Substitutions in an antibody Fv against a PemK/MazF family toxin

The target is a bacterial type II toxin-antitoxin system toxin of the PemK/MazF family.

Target sequence: MAVKANPQPGDVILVEFPFSDVEGSKQRPAVVVSASSYPDCENEVIVLMITSQIQRAVCETDCQLWDWREAGLTTPSAVRCRPATIRMERVKSILGRLSEPDWQAVRECLRRAFGI

Starting Fv, with heavy (H:) and light (L:) chains each numbered sequentially: VH: QVQLVQSGAEVKKPGASVKVSCKASGYTFRKSIFHWVRQAPGQGLEWMGTIEILYNRTNYAQKFQGRVSMTRDTSTSTVYMELSSLRYEDTAVYYCARHSLLYWAKKRTSEDDGQFYWGQGTLVTVSS VL: QSVLTQPASVSGSPGQSITISCTGTSSDVGDYEYISWYQQHPGKAPKLMIYEVSKRPSGVSSRFSGSKSGNTASLTISGLQAEDEADYYCFSLTASMRLVFGGGTKLTVL

A model of the two together, with the target as the first chain:
């Protein structure tokens, strides 16, 4: 079932990233950081990508998730503070939501990455 | 060598607040997670809450929600636990414990040994 | 608050081996590899004996070993000595960076 309602900030979603035919489509988890009304204008959301390679996520702007299982992820994971704007049609499903402690950490990570 | 040194014993009246400090050395303070744990006389260990230094991320045990506050001061490498509205049953030894941010990593590095380090404990006595 | 189940007490003679169990749920034990064991003598702070299920910190005797099977972690002490008489606690680091403790086990060396 396609996602009909706008994703909320803190939602963990599965995103498809189609590239060239050589790379093909690849689905990756991400956390929504845009406001719930953000897609109303251009049918887009702003996300931070999630990686399972936590040993490589060593920057201070890489946020280790405390509650990856609750968020719908299957392995220890980190949020990388590398914002991307994606079109809503690339949102394939909602896996879950960040716990409140993890969401607060992601918000702090964004604040530091943007220098605000 | 990681070392955690806690503030001294305190005697408080019911209804007061107490703030216990835990000063860390021998480890990168910013990349630390601290837990506060207490032990009432003759009882086991009880988790009170957790604070991550880098992002100020906290999680408090439901029992203490609304009465406990955990903070940090990066300039002095010190974490604090404040417990308000003290009751007689809050009499206990309070411990801080520390480990690194990468506790859940499958592979360890030379900078992350996966171990917990404990302070010496702080006795808080609540009496009238 | 969630509590891991440990026997209230165990005893053994010098030179024997004993095992202390620590049982919880999959969400507290089975799904996690971050199980620790602490030794606490009266009036002293807890001392870490085992971490990550089976690893020993530097300076801890090889007489102490740990394991996990299903929802049960175990601490085994071989070659019991009088100084091993203490309280032993397991704990697990779980969801939301929460610690879940066992109720503790008093070890008596006879």
């Amino acid at each position: 079932m396609a996602v009909k309602a706008n994703p909320q900030p803190g939602d963990v979603i599965l995103v498809e990233f189609p590239f060239s035919d050589v790379e093909g489509s690849k689905q990756r988890p991400a956390v929504v950081v845009s406001a719930s009304s953000y897609p109303d204008c251009e049918n887009e959301v702003i996300v931070l990508m999630i990686t399972s390679q936590i040993q490589r996520a060593v920057c201070e702007t890489d946020c280790q998730l405390w509650d990856w299982r609750e968020a719908g992820l299957t392995t220890p994971s980190a949020v990388r503070c590398r914002p991307a704007t994606i079109r809503m049609e690339r949102v394939k499903s909602i896996l879950g939501r960040l716990s409140e402690p993890d969401w607060q950490a992601v918000r702090e990570c964004l604040r530091r990455a943007f220098g605000i | 060598q990681v070392q955690l040194v806690q503030s001294g014993a305190e005697v408080k009246k019911p209804g007061a607040s107490v703030k216990v400090s835990c000063k860390a050395s021998g480890y990168t303070f910013r990349k630390s997670i601290f837990h506060w744990v207490r032990q009432a006389p003759g009882q086991g260990l009880e988790w009170m809450g957790t604070i991550e230094i880098l992002y100020n991320r906290t999680n408090y045990a439901q029992k203490f929600q609304g009465r406990v506050s955990m903070t940090r001061d990066t300039s002095t490498s010190t974490v604090y636990m404040e417990l308000s509205s003290l009751r007689y049953e809050d009499t206990a030894v309070y411990y801080c414990a520390r480990h690194s941010l990468l506790y859940w990593a499958k592979k360890r590095t030379s900078e992350d040994d996966g171990q917990f380090y404990w302070g010496q404990g702080t006795l808080v006595t609540v009496s009238s | 608050q969630s509590v891991l189940t440990q026997p209230a007490s165990v005893s053994g003679s010098p030179g024997q081996s004993i095992t202390i169990s620590c049982t919880g749920t999959s969400s507290d034990v089975g799904d996690y590899e971050y199980i620790s064991w602490y030794q606490q003598h009266p009036g002293k702070a807890p001392k870490l004996m085992i971490y990550e299920v089976s690893k020993r910190p530097s300076g801890v005797s090889s007489r102490f070993s740990g394991s996990k099977s299903g929802n049960t972690a175990s601490l085994t002490i071989s070659g019991l000595q009088a100084e091993d008489e203490a309280d032993y606690y397991c704990f697990s680091l779980t969801a939301s960076m929460r610690l879940v403790f066992g109720g503790g086990t008093k070890l008596t060396v006879l």

Every structure and binding outcome here is predicted, and none is measured.

The first candidate combines H:L102R in CDR-H3 with L:E33Y in CDR-L1. H:L102 packs on the target's Q64, while L:E33 has no steady contact. Introducing the pair raises predicted affinity, and this becomes the working design. The pose shifts, and H:R102 packs on the target's V58 and hydrogen-bonds to the backbone of V58, C59 and E60. L:Y33 makes no steady contact. Arginine's ability to reach backbone carbonyls may explain the gain, but neither substitution is tested alone.

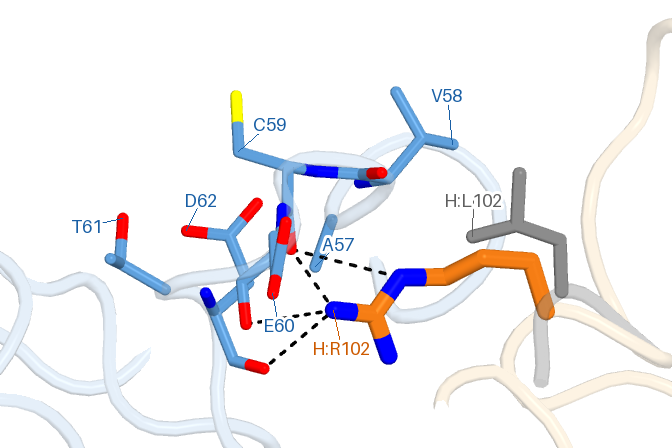
H:L102R near target residues A57 to D62, with the old binder laid onto the new pose, the old side chain gray, the new one orange and target residues blue. These views use one predicted model apiece and draw its polar contacts as dashes; the text goes by what most predictions agree on, which may be fewer bonds.

Next comes H:R57K in CDR-H2. The arginine forms a salt bridge with the target's D102, hydrogen-bonds to the Q64 backbone and packs on W66, P101 and A105. The binder bearing lysine is predicted to fall far short of the working design. Lysine keeps these contacts except the one with A105, so positive charge alone seems insufficient. Arginine's flat guanidinium group may fit the site better.

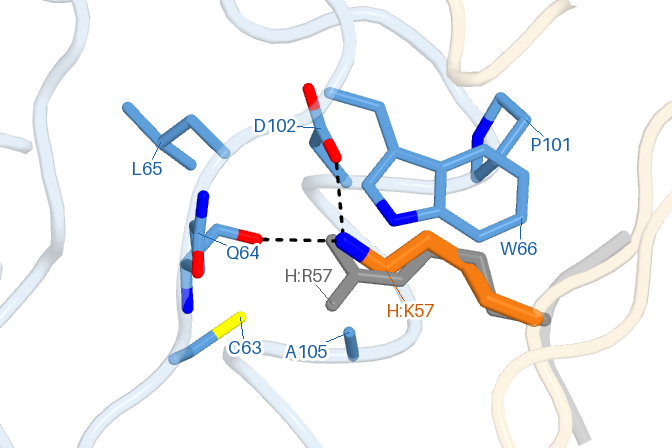
H:R57K with the target's Q64, W66, P101, D102 and A105.

H:R57S puts a small polar residue in place of the same arginine, which links the target's Q64, W66 and D102. The computed effect on binding is strongly unfavorable. No reliable pose emerges, probably because serine has neither the reach nor the charge to span this site.

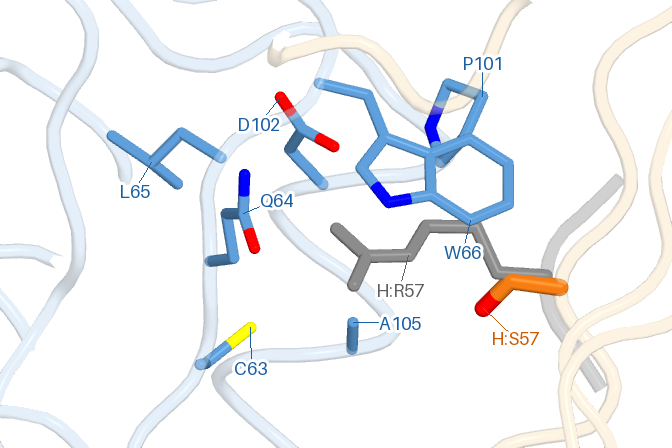
H:R57S laid onto the earlier design's pose, near the target's Q64, W66 and D102.

The fourth candidate pairs H:N59F with H:R102K. H:N59 rests on the target's W66, and H:R102 engages V58 and the backbone from V58 to E60. Predicted affinity is compromised, so both are dropped. Phenylalanine still packs on W66, while lysine stays against V58 and bonds to the backbone of the target's A57, C59 and D62. These contacts do not explain the loss or assign it to either substitution.

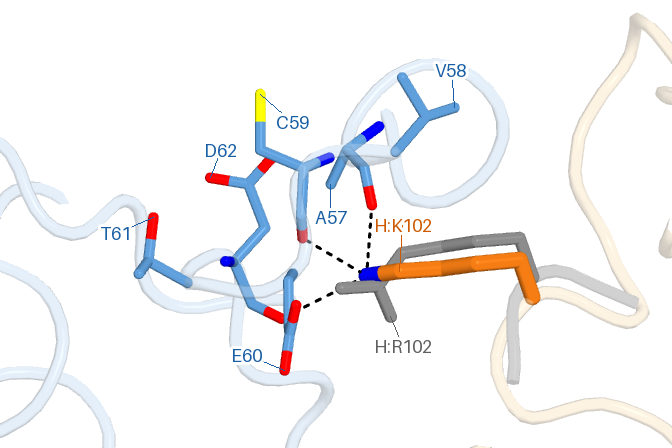
H:R102K beside target residues A57 to D62.

H:L101R replaces a CDR-H3 leucine that has no steady target contact. After this substitution, the binder is expected to hold on more tightly than the working design, and the change is carried forward. H:R101 hydrogen-bonds to the backbone of the target's D62, and H:K106 gains a backbone-to-backbone bond with Q55. A long, positively charged donor plausibly suits this acidic loop, to which leucine's side chain can offer no hydrogen bond.

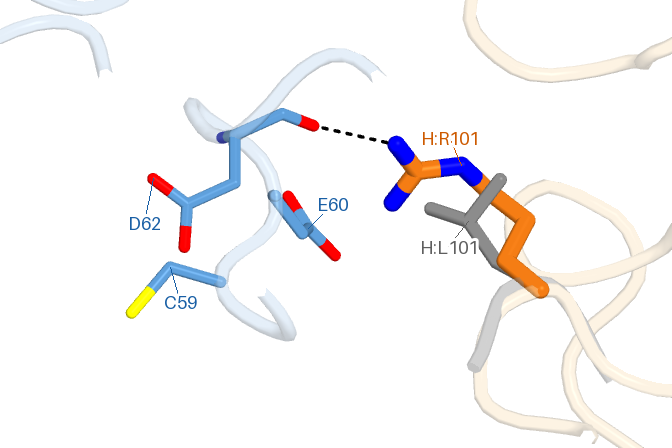
H:L101R with the target's C59, E60 and D62.

L:D31H alters a CDR-L1 aspartate that makes no steady contact in the working design. Introducing histidine leaves predicted affinity about the same, and it is not adopted. It finds no steady partner either, suggesting that this position now contributes little.

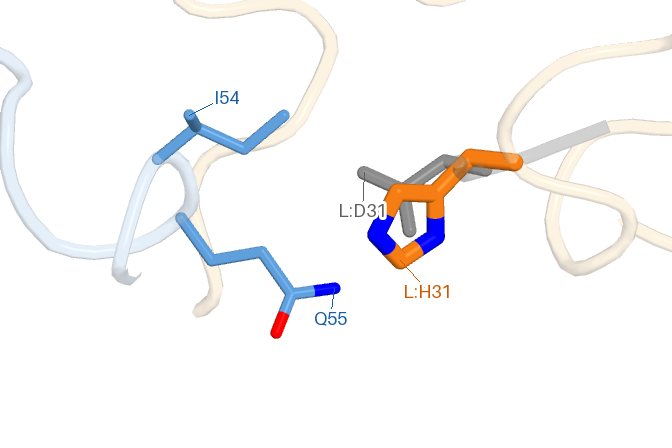
L:D31H with the target's I54 and Q55.

The seventh candidate carries H:Y55F, H:R102N and H:A105S. H:Y55, in CDR-H2, packs on the target's C63, A105, E108 and C109 and hydrogen-bonds to the E60 backbone. H:R102 by now only packs on V58, as does H:A105. The binder bearing all three outperforms the working design in the prediction and replaces it.

H:F55 keeps the ring's packing without the hydrogen bond, so the hydroxyl appears dispensable. H:N102 packs on V58 and bonds to its backbone, while H:S105 only grazes Q55 and V58. H:R101 adds a bond to the C59 backbone and H:R30 packs on E60, though the backbone bonds from H:L54 to R112 and H:K106 to Q55 disappear. The shorter asparagine may leave H:R101 more room, but no single substitution can take the credit.

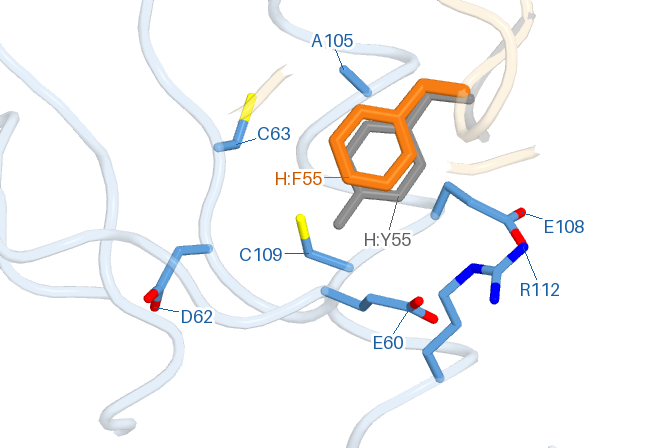
H:Y55F among the target's E60, C63, A105, E108 and C109.

L:S27W and L:R98N come next. L:S27 just brushes the target's R69, and L:R98 has no steady contact. Their computed effect on binding is essentially null, and the working design stays. Neither new residue engages the target steadily; even a large ring seems to add nothing without a surface to rest on.

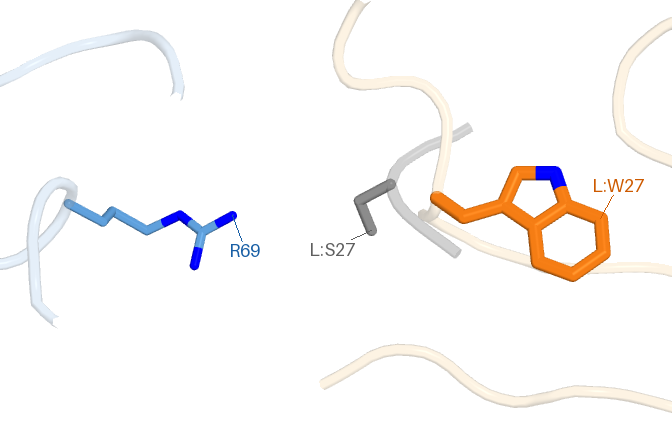
L:S27W with the target's R69.

H:E52Y replaces a CDR-H2 glutamate that packs on the target's W66. Predicted affinity is severely compromised. Tyrosine also packs on W66, but H:T50 loses its contact there, H:R57 loses its bond to the Q64 backbone, and H:R30 stops packing on E60 and approaches the like-charged R112. The ring may disturb the arrangement of neighboring binder residues.

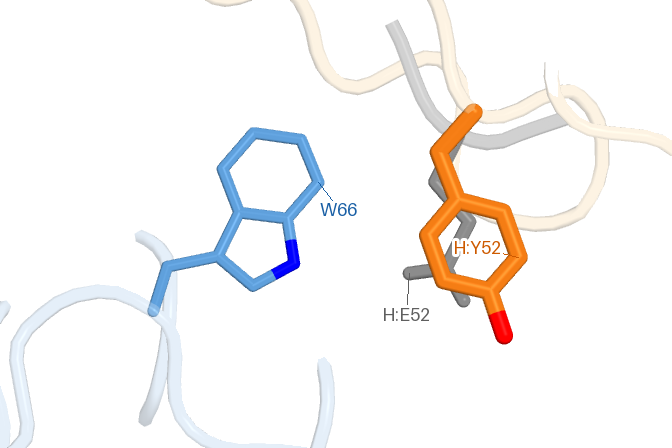
H:E52Y beside the target's W66.

The tenth candidate combines H:R101L, H:W104Y and L:S96N. H:R101 bonds to the backbone of the target's C59 and D62, H:W104 packs on I54 and bonds to Q64, and L:S96 bonds to the W66 backbone. After these substitutions, the modelled binder holds on far more loosely than the working design. Leucine has no steady contact, tyrosine keeps only the I54 packing, and asparagine merely skims W66 and W68. A new salt bridge from H:K31 to E60 apparently cannot offset the lost hydrogen bonds. The result agrees with the earlier benefit of H:R101, though the other substitutions may share responsibility.

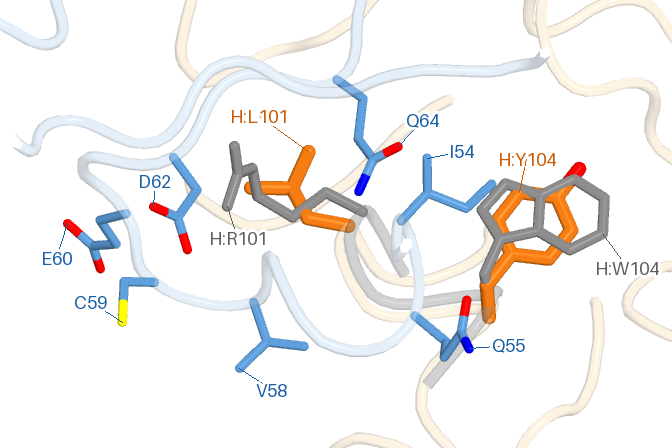
H:W104Y and H:R101L with the target's I54, C59, D62 and Q64.

H:E52S shortens the glutamate lying against the target's W66. Introducing serine sharply lowers predicted affinity. It hardly reaches W66, and the pose shifts: H:T50 leaves W66, and H:L54 trades E60 and R112 for V58. Since both a larger and a smaller neutral residue fare poorly, glutamate's shape or charge may help organize CDR-H2 against the target.

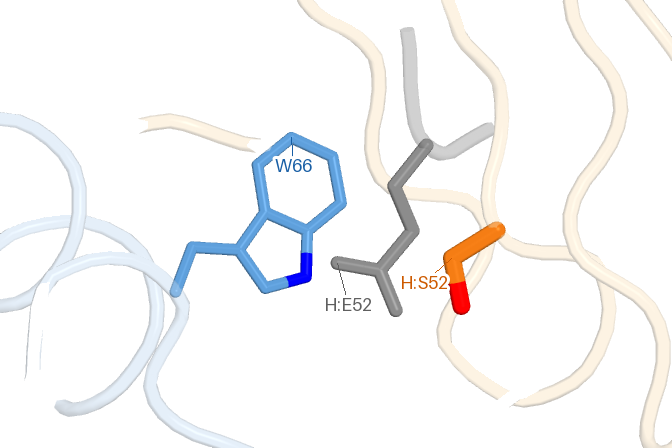
H:E52S beside the target's W66.

The twelfth candidate brings together H:L54F, H:R57N and L:S96G. H:L54 packs on the target's E60 and R112, H:R57 bridges to D102, and L:S96 bonds to the W66 backbone. This binder is predicted to underperform the working design by a wide margin. Its placement is too uncertain to read contacts from. Losing H:R57 could be enough, given the single substitutions there, so little can be inferred about the other two.

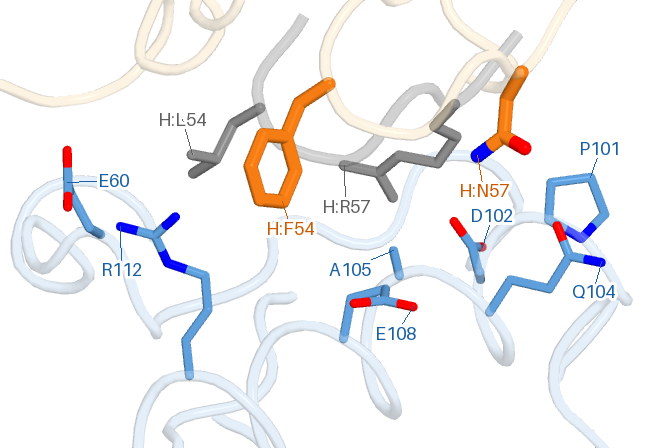
H:R57N and H:L54F with the target's E60, P101, D102 and R112.

Next are H:R57L, H:W104S and L:M97Y. H:R57 and L:M97 both pack on the target's W66, the arginine also pairing with D102, while H:W104 contacts I54 and Q64. The computed effect on binding is highly unfavorable, with no dependable pose. Leucine cannot form a salt bridge and serine lacks tryptophan's broad surface, so several losses may add together.

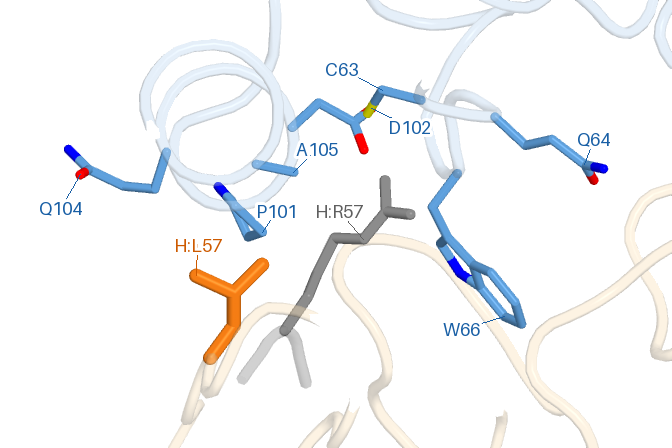
H:R57L near the target's Q64, W66, P101 and D102.

H:R57K is now tried in the current working design, where the arginine still contacts the target's Q64, W66, P101, D102 and A105. Predicted affinity is again greatly compromised. This time lysine keeps all those contacts, including A105, so the missing contact seen earlier cannot be the whole explanation. Finer geometry, such as the guanidinium group's ability to stack and donate hydrogen bonds in one plane, may matter.

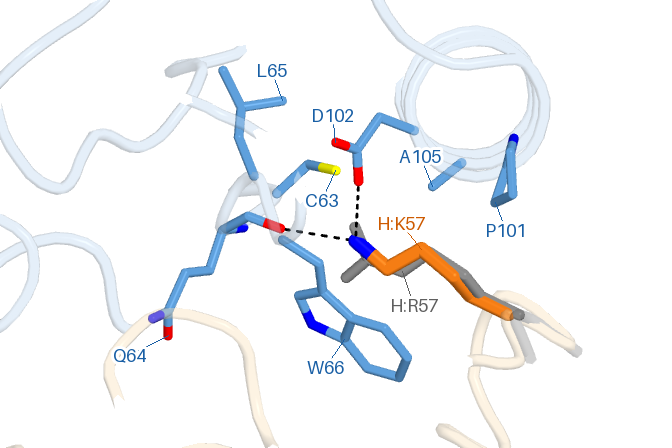
H:R57K with the target's Q64, W66, P101, D102 and A105.

The fifteenth candidate carries H:F55Y, H:R57M and H:T58D. H:F55 packs on the target's C63, A105, E108 and C109, H:R57 pairs with D102, and H:T58 lightly touches W66 and P101. After these substitutions, the binder is expected to hold on much more loosely than the working design, and no trustworthy pose is found. Earlier working designs accommodate H:Y55, so the likelier causes are the loss of arginine and the added negative charge near an acidic patch of the target.

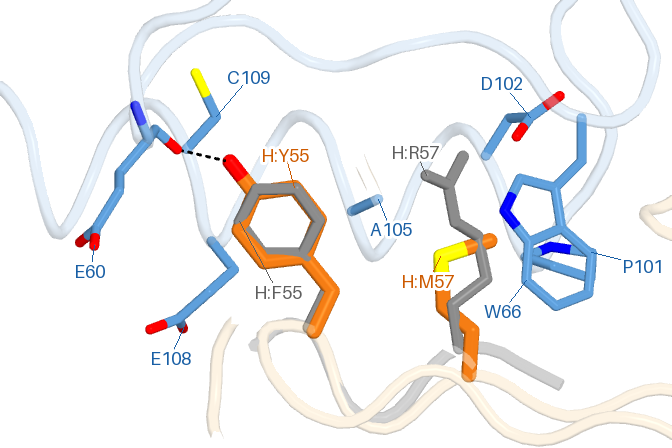
H:F55Y and H:R57M with the target's W66, D102, A105, E108 and C109.

The best design overall is the seventh candidate, which differs from the start by H:Y55F, H:L101R, H:L102N, H:A105S and L:E33Y. It is predicted to bind far better than the start, with a confidently modelled interface.

Final sequence: VH: QVQLVQSGAEVKKPGASVKVSCKASGYTFRKSIFHWVRQAPGQGLEWMGTIEILFNRTNYAQKFQGRVSMTRDTSTSTVYMELSSLRYEDTAVYYCARHSRNYWSKKRTSEDDGQFYWGQGTLVTVSS VL: QSVLTQPASVSGSPGQSITISCTGTSSDVGDYYYISWYQQHPGKAPKLMIYEVSKRPSGVSSRFSGSKSGNTASLTISGLQAEDEADYYCFSLTASMRLVFGGGTKLTVL

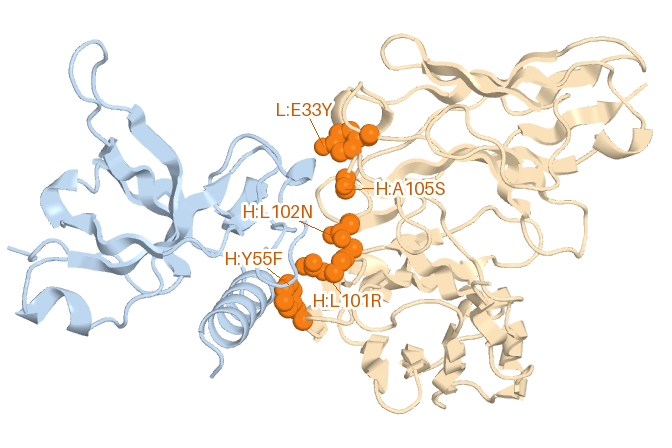
The final complex, with the target pale blue, the binder pale orange and side chains that differ from the start as orange spheres.

Against this target, the predictions favor a CDR-H2 that keeps arginine at H:57, reaching the target's Q64, W66 and D102, and glutamate at H:52 against W66. An aromatic ring at H:55 covers the patch around the target's C63, A105 and C109, apparently without needing a hydroxyl. In CDR-H3, they favor hydrogen-bond donors facing the target backbone from V58 to D62, with the clearest evidence for arginine at H:101 and less direct support for asparagine at H:102. H:W104, L:S96 and L:M97 also contact the target and seem worth keeping, although they are changed only in combinations.

The predictions argue against replacing H:R57, even with lysine, and against trading H:E52 for a bulky or a small neutral residue. The substitutions tried at the peripheral positions L:27, L:31 and L:98 offer no computed gain.